# A nanobody against an ASCH domain-containing protein

Target, an ASCH domain-containing protein: MKYKVGDVVLVETFAGPKVHVRLKKRILKPKNGWGADGWDAQLIYKKEVDTLRKNGVPYKKDTKPVVFVFDWHIIKRKR

Starting nanobody, numbered sequentially: QVQLVESGGGLVQPGRSLRLSCAASGYILSNSETAWYRQAPGKQRELVASILVSGNTHYADSVKGRFTISRDNGKNTVYLQMNSLKPEDTAVYYCNVRGTDYWGQGTQVTVSS

Co-folded model of the target and the binder:
Amino acid sequence: MKYKVGDVVLVETFAGPKVHVRLKKRILKPKNGWGADGWDAQLIYKKEVDTLRKNGVPYKKDTKPVVFVFDWHIIKRKR
Amino acid sequence: QVQLVESGGGLVQPGRSLRLSCAASGYILSNSETAWYRQAPGKQRELVASILVSGNTHYADSVKGRFTISRDNGKNTVYLQMNSLKPEDTAVYYCNVRGTDYWGQGTQVTVSS
Repeated sequence: MKYKVGDVVLVETFAGPKVHVRLKKRILKPKNGWGADGWDAQLIYKKEVDTLRKNGVPYKKDTKPVVFVFDWHIIKRKR
Repeated sequence: QVQLVESGGGLVQPGRSLRLSCAASGYILSNSETAWYRQAPGKQRELVASILVSGNTHYADSVKGRFTISRDNGKNTVYLQMNSLKPEDTAVYYCNVRGTDYWGQGTQVTVSS
């Protein structure tokens, strides 16, 4: 695993826009369960939150919501 | 109204191949990540493969190297090519548009001698 809590990463959302999130909590797939490994992660930039709101995601203004991202949605660490 | 229709399932011998299709109407599949899930009797539904808007793909460890997900935007269809099938691949296969409640009815795949 090459990412850790606190890393800022660029992710591809399921609707296409790419956004930066800060990784908050590692979430492992339950043994024999559905889903896949990922992270609870916090959106960082207001402009990107606004873009997602325009695409129909119902975030309140001026919030930095926590969202779930799958490992394969992570494109790269931000530097 | 959105409909997803899976097809291409069947009964096949181990080692054979099948290609599943997920055809959509009322929704443009290239606008969202599409995923294949499967569920065997008595087991929880599991992710098999997904294809992102960018075209990047992801596979469950149990199917890597054997299954390939692809998308044909002209036909508004996502495919799952399943090679080297094993009895453990026996399940109902579903497609889903990620971030939505849009699911197909499922198509049965049975791998048995």

All structures and binding outcomes here come from computation, not measurement.

## CDR3 and the target's F14

The first mutant is S32→G + R98→P + G99→N, and the modelled interface improves. In CDR3, G99 only grazes the target's F14, whereas N99 packs against it and hydrogen-bonds to the backbone of target F68. P98 takes over the arginine's contact with target F70, while position 32 in CDR1 stays peripheral. The binder's framework also engages: Y37 bonds to the backbone of target W34, and L47 reaches F70. Filling space at 99 is a plausible explanation, though the replacements cannot be separated. This becomes the running best.

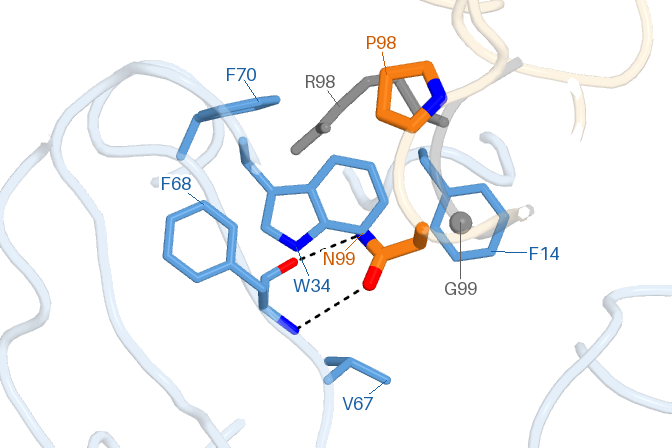
R98→P and G99→N near target F14, W34, F68 and F70, with old side chains gray, new ones orange and target residues blue. The close-ups each come from a single predicted structure, whose polar contacts are dashed; the text goes by what most predictions agree on, which may be fewer bonds.

L52→K + P98→V scores far below the running best. L52, in CDR2, lies against the target's E12 and H73, and P98 against F70. Lysine might seem a natural partner for E12, but the mutant has no reliable pose in which to look for a salt bridge. Either replacement could be responsible, and both are dropped.

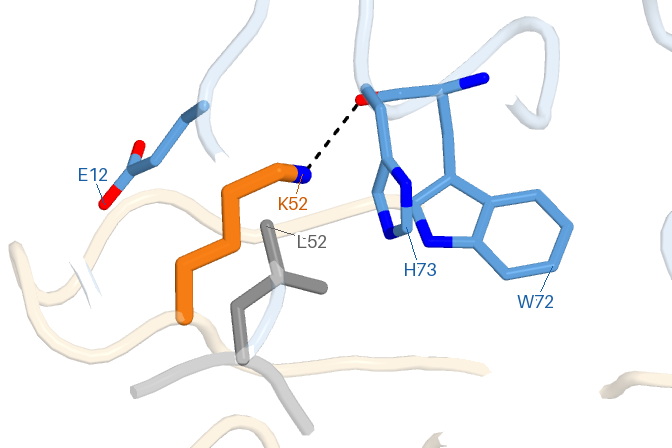
L52→K beside target E12, W72 and H73.

## CDR1 and CDR2 around the target's E12, W72 and H73

With E33→Q + P98→Y + T100→S, the nanobody is expected to be a much weaker binder. E33, in CDR1, packs on the target's F14, shares a backbone hydrogen bond with it and also bonds to H73; T100 makes only glancing contacts. Glutamine removes the charge at 33, and tyrosine puts a large, mobile ring where proline meets target F70. Either might explain why no convincing complex emerges.

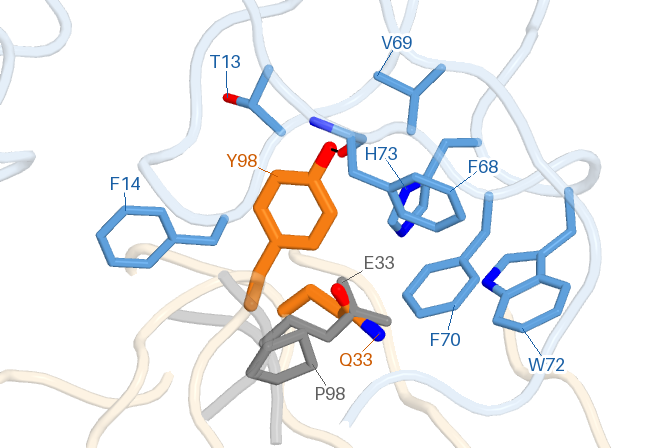
E33→Q and P98→Y among target F14, F68, F70, W72 and H73.

S54→D + P98→W + N99→F is far less likely to bind, by the model. The binder's S54 hydrogen-bonds to target E12 through both backbone and side chain, so aspartate would bring like charges together. Adjacent aromatics at 98 and 99 could also crowd CDR3 against the target's F14 and F70. The placement is too uncertain to single out any replacement.

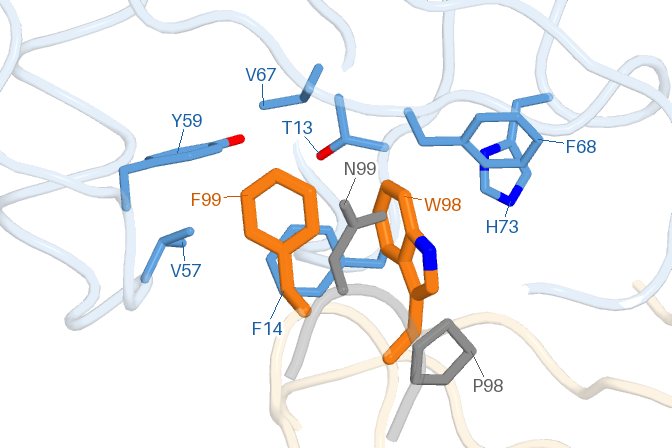
N99→F and P98→W overlaid on the earlier pose, near target F14, V57, Y59 and F68.

On E33→I alone, the modelled interface deteriorates sharply, leaving no trustworthy pose. Isoleucine could in principle pack on the target's F14, but its side chain cannot hydrogen-bond to H73, and its branching may disturb the backbone pairing. Despite its aromatic surroundings, this position seems to need more than hydrophobic bulk.

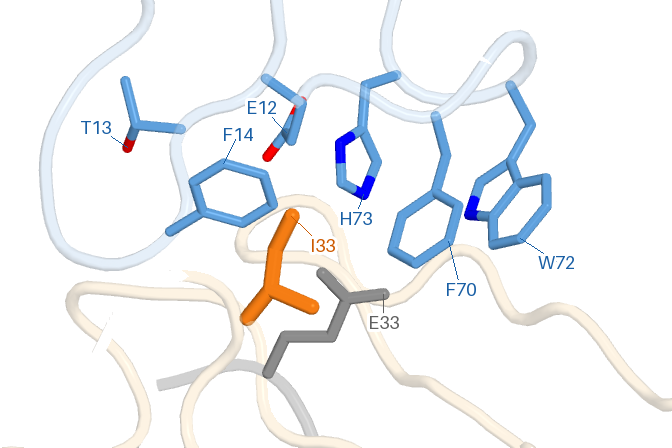
E33→I beside target F14, F70, W72 and H73.

Next comes S50→N + S54→T + N96→Y, which scores far below the running best. The CDR2 serines bond to the target's W72 and E12, respectively, while N96 in CDR3 merely brushes W34. The new side chains can all form hydrogen bonds, but each is larger and may not fit the same geometry. Without a dependable complex, the cause stays open.

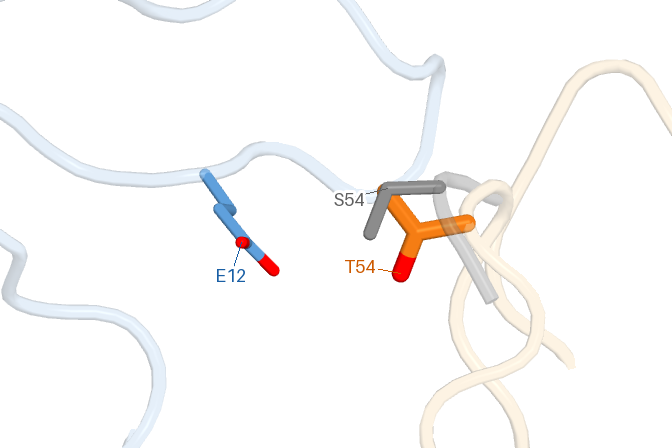
S54→T next to target E12.

L52→E is predicted to make a much weaker binder. The leucine packs on the target's E12 and H73, and the glutamate mutant finds no settled position. The likely cost is twofold: a nonpolar contact is lost and a carboxylate arrives beside E12. The first mutant remains the running best.

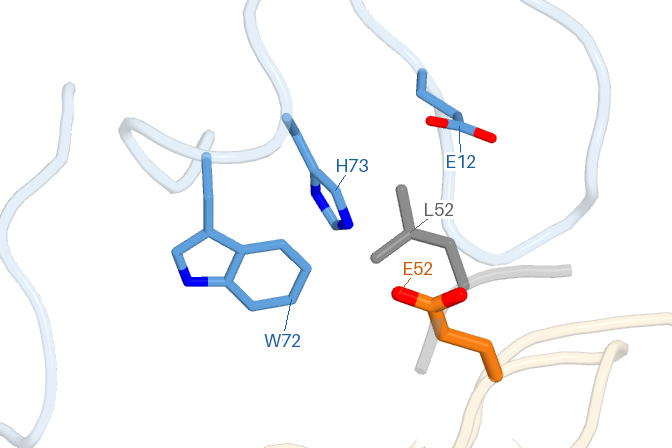
L52→E among target E12, W72 and H73.

## Position 99 and the CDR2 face

With N99→I, the design is more likely to bind, by the model. Isoleucine gives up the hydrogen bond to the backbone of target F68, keeps the packing on F14 and adds contacts with the target's A15 and V57. Next door, the binder's P98 shifts from F70 to F14. This lone replacement suggests that covering nonpolar surface is worth more here than the asparagine's hydrogen bond. I99 is carried into the new running best.

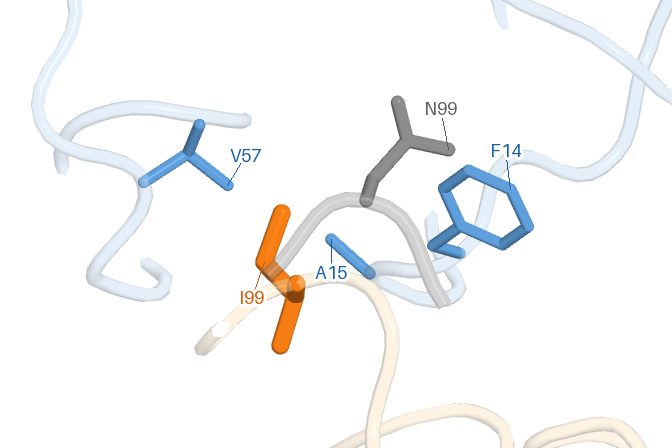
N99→I with target F14, A15 and V57, the old binder overlaid on the new pose.

For S50→D + L52→V + P98→V, the modelled interface deteriorates badly. In the running best, S50 bonds to the target's W72, L52 rests on E12 and P98 on F14. Aspartate adds a charge that may be costly to bury, valine shortens the reach at 52, and losing proline may loosen CDR3. These remain guesses, since the model cannot place the mutant with confidence.

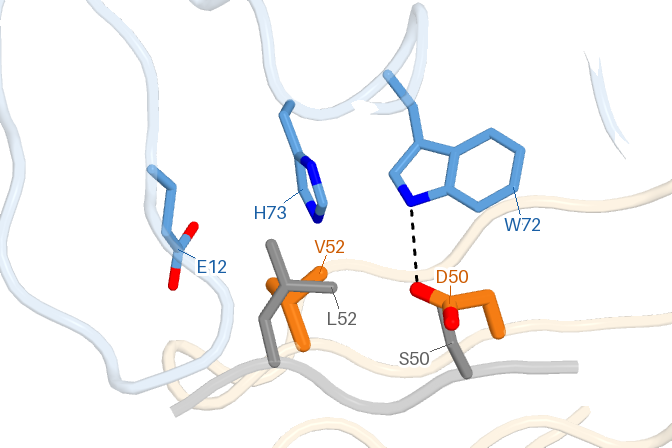
L52→V and S50→D near target E12, W72 and H73.

E33→I + S50→R scores far below the running best. It removes the side chains that hydrogen-bond to the target's H73 and W72, and no credible pose remains. Isoleucine at 33 has already been costly by itself, so this says little about the arginine.

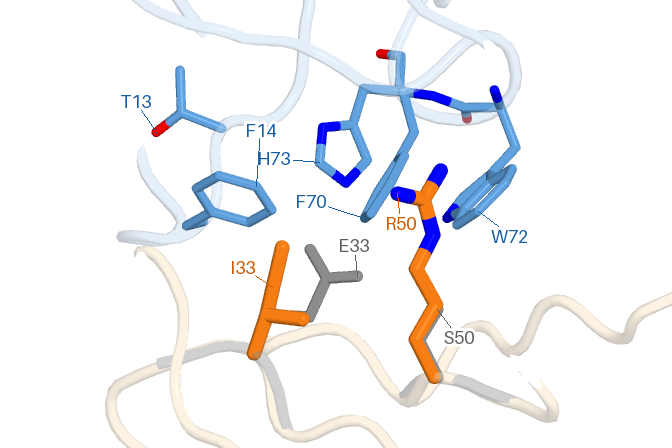
E33→I and S50→R overlaid on the earlier pose, beside target F14, W72 and H73.

The mutant E33→Y + H58→L + P98→L is expected to bind much more weakly. It alters the binder's contacts with target F14 and H73 at 33, with W72 at 58, and with F14 at 98. A more hydrophobic face might look suitable for these rings, yet no well-defined complex results. Shape and polar partners probably matter as well.

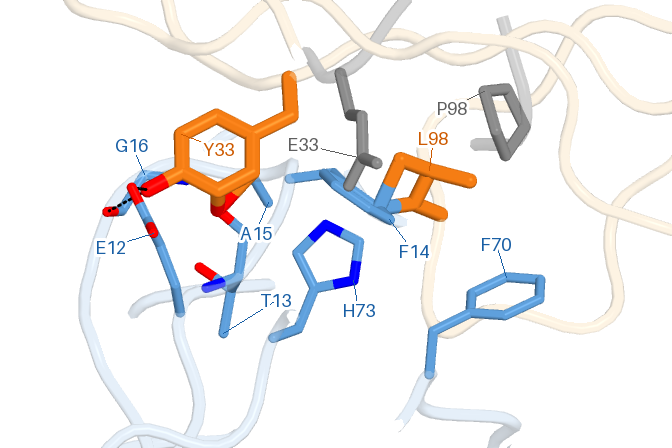
E33→Y and P98→L near target F14, A15, F70 and H73.

H58→R on its own leaves the nanobody far less likely to bind, by the model. The CDR2 histidine packs against the target's W72. Arginine often stacks on tryptophan, but here the docking becomes uncertain, perhaps because a long, charged side chain cannot reproduce the fit of a compact ring. The running best keeps H58.

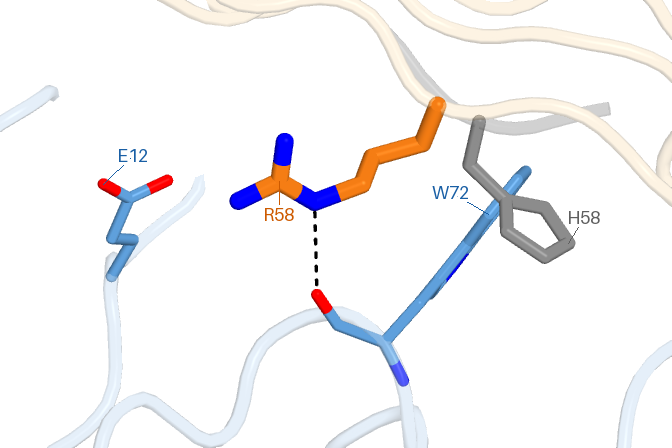
H58→R beside target W72 and E12.

## The aromatic cluster around the target's F14

G32→S + I99→F scores above the running best and takes its place. Where I99 touches the target's F14, A15 and V57, F99 sits among F14, W34, F68, F70 and H73, a setting well suited to an aromatic ring. The restored S32 packs on F14, which glycine only skims. Elsewhere in the binder, E33 gains a hydrogen bond to target W72, S50 trades its bond to W72 for packing, and V97 meets F14 as P98 leaves it.

The phenylalanine is the likelier source of the gain, though it is not tested alone. Its earlier appearance with S54→D + P98→W now suggests that those companions were the problem.

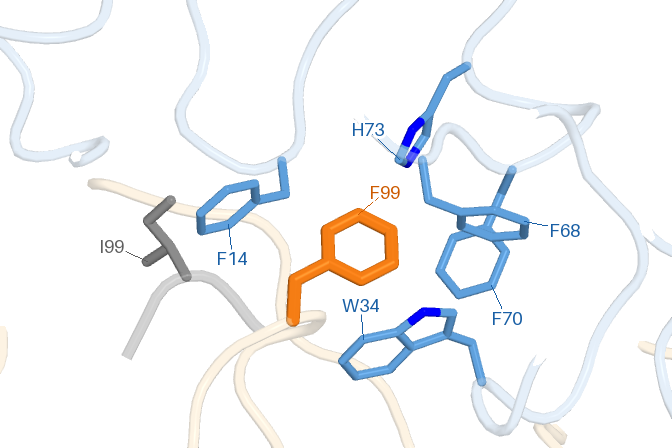
I99→F among target F14, W34, F68, F70 and H73, the old binder overlaid on the new pose.

With E33→P, the modelled interface deteriorates severely and the pose is no longer dependable. The glutamate now bonds to both W72 and H73 of the target, besides pairing with the backbone of F14. Proline has neither a carboxylate nor a backbone NH, so it could disrupt both kinds of interaction.

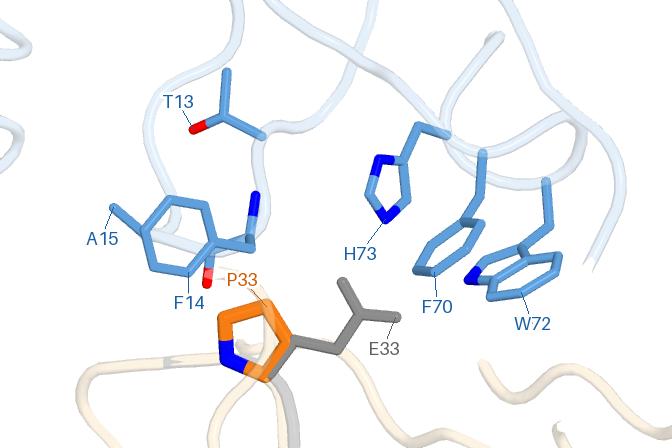
E33→P overlaid on the earlier pose, near target F14, W72 and H73.

S50→V + F99→W is expected to be a far weaker binder. S50 lies against the target's W72 and F99 within the aromatic cluster, and both replacements add bulk. Overfilling either site could account for the lack of a reliable complex, so tryptophan cannot be blamed alone.

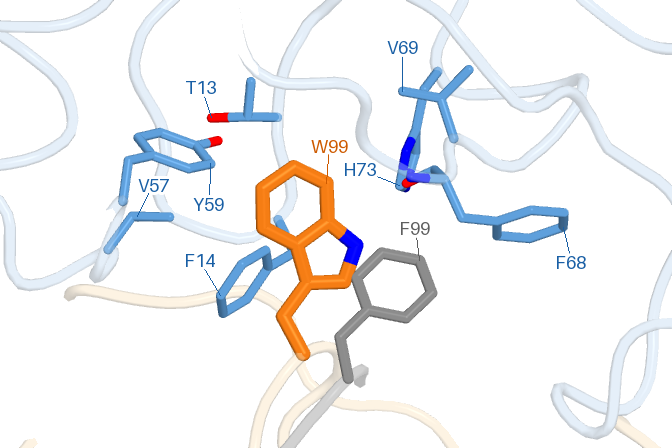
F99→W overlaid on the earlier pose, near target F14, V57, Y59, F68 and H73.

P98→W + F99→G + T100→S falls far below the running best in the model. These CDR3 residues pack on the target's F70, the aromatic cluster and F14, respectively. The mutant effectively moves the large ring back one position and yields no convincing pose. Neighboring side chains point in different directions, so W98 probably cannot stand in for F99.

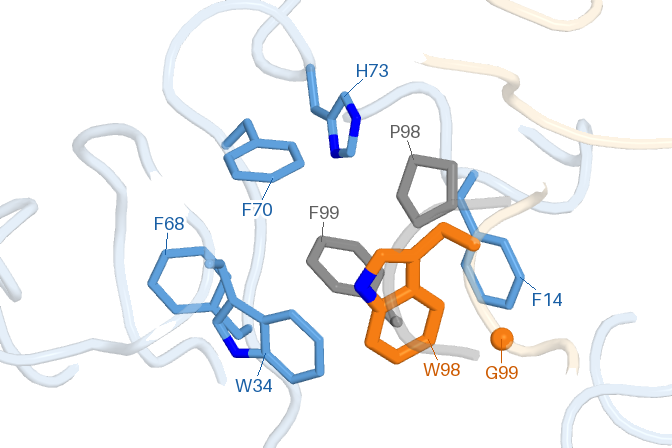
P98→W and F99→G overlaid on the earlier pose, with target F14, W34, F68, F70 and H73.

Under I28→P + F99→G, the modelled interface deteriorates greatly. A pose survives, but G99 only brushes the target's F14 and W34, losing F68, F70 and H73. The binder's P98 picks up F14 while V97 lets go of it. Position 28 in CDR1 makes no consistent target contact as either residue, so the missing ring is the probable cause, although proline could affect CDR1 indirectly.

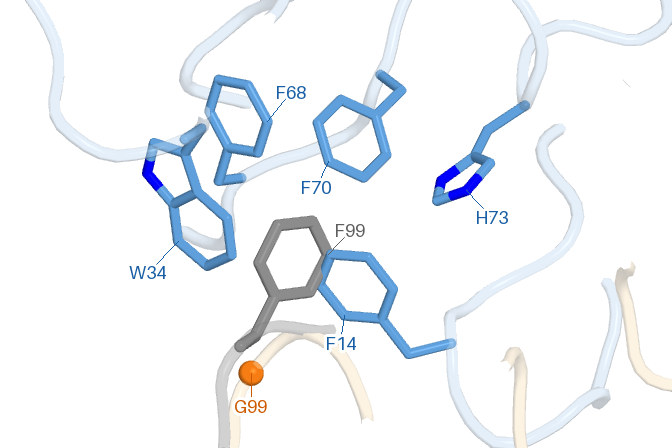
F99→G among target F14, W34, F68, F70 and H73.

## The whole interface

The best design overall is the G32→S + I99→F mutant: QVQLVESGGGLVQPGRSLRLSCAASGYILSNSETAWYRQAPGKQRELVASILVSGNTHYADSVKGRFTISRDNGKNTVYLQMNSLKPEDTAVYYCNVPFTDYWGQGTQVTVSS

With serine back at 32, it differs from the start only by R98→P + G99→F. It scores far above the starting nanobody, and its interface is predicted with confidence.

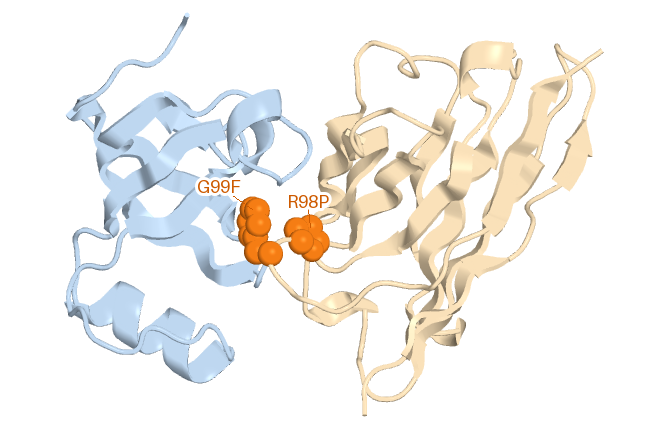
The final complex, with the target pale blue, the binder pale orange and side chains that differ from the start as orange spheres.

The predictions favor a binder that fills the target's cluster of F14, W34, F68, F70 and H73 with a hydrophobic side chain at 99, preferably phenylalanine. Proline at 98 rests on target F70, and every mutant replacing it scores much lower, though always alongside other changes. The binder's S32, V97 and T100 add packing around F14.

Around this core, the model prefers glutamate at 33, bonding to target W72 and H73 and pairing with the backbone of F14. In CDR2 it favors nonpolar L52 against target E12 and W72, the H58 ring on W72, and the hydrogen bonds from V53 and S54 to E12. Small serines at 50 and 54 look safest, although neither is varied alone. Framework Y37 and L47 complete the interface, bonding to the backbone of target W34 and G35, respectively.

The clearest predicted liabilities are isoleucine or proline at 33, glutamate at 52 and arginine at 58. With less certainty, the predictions also argue against bulk at 50 or 98, an acid at 54 and glycine at 99.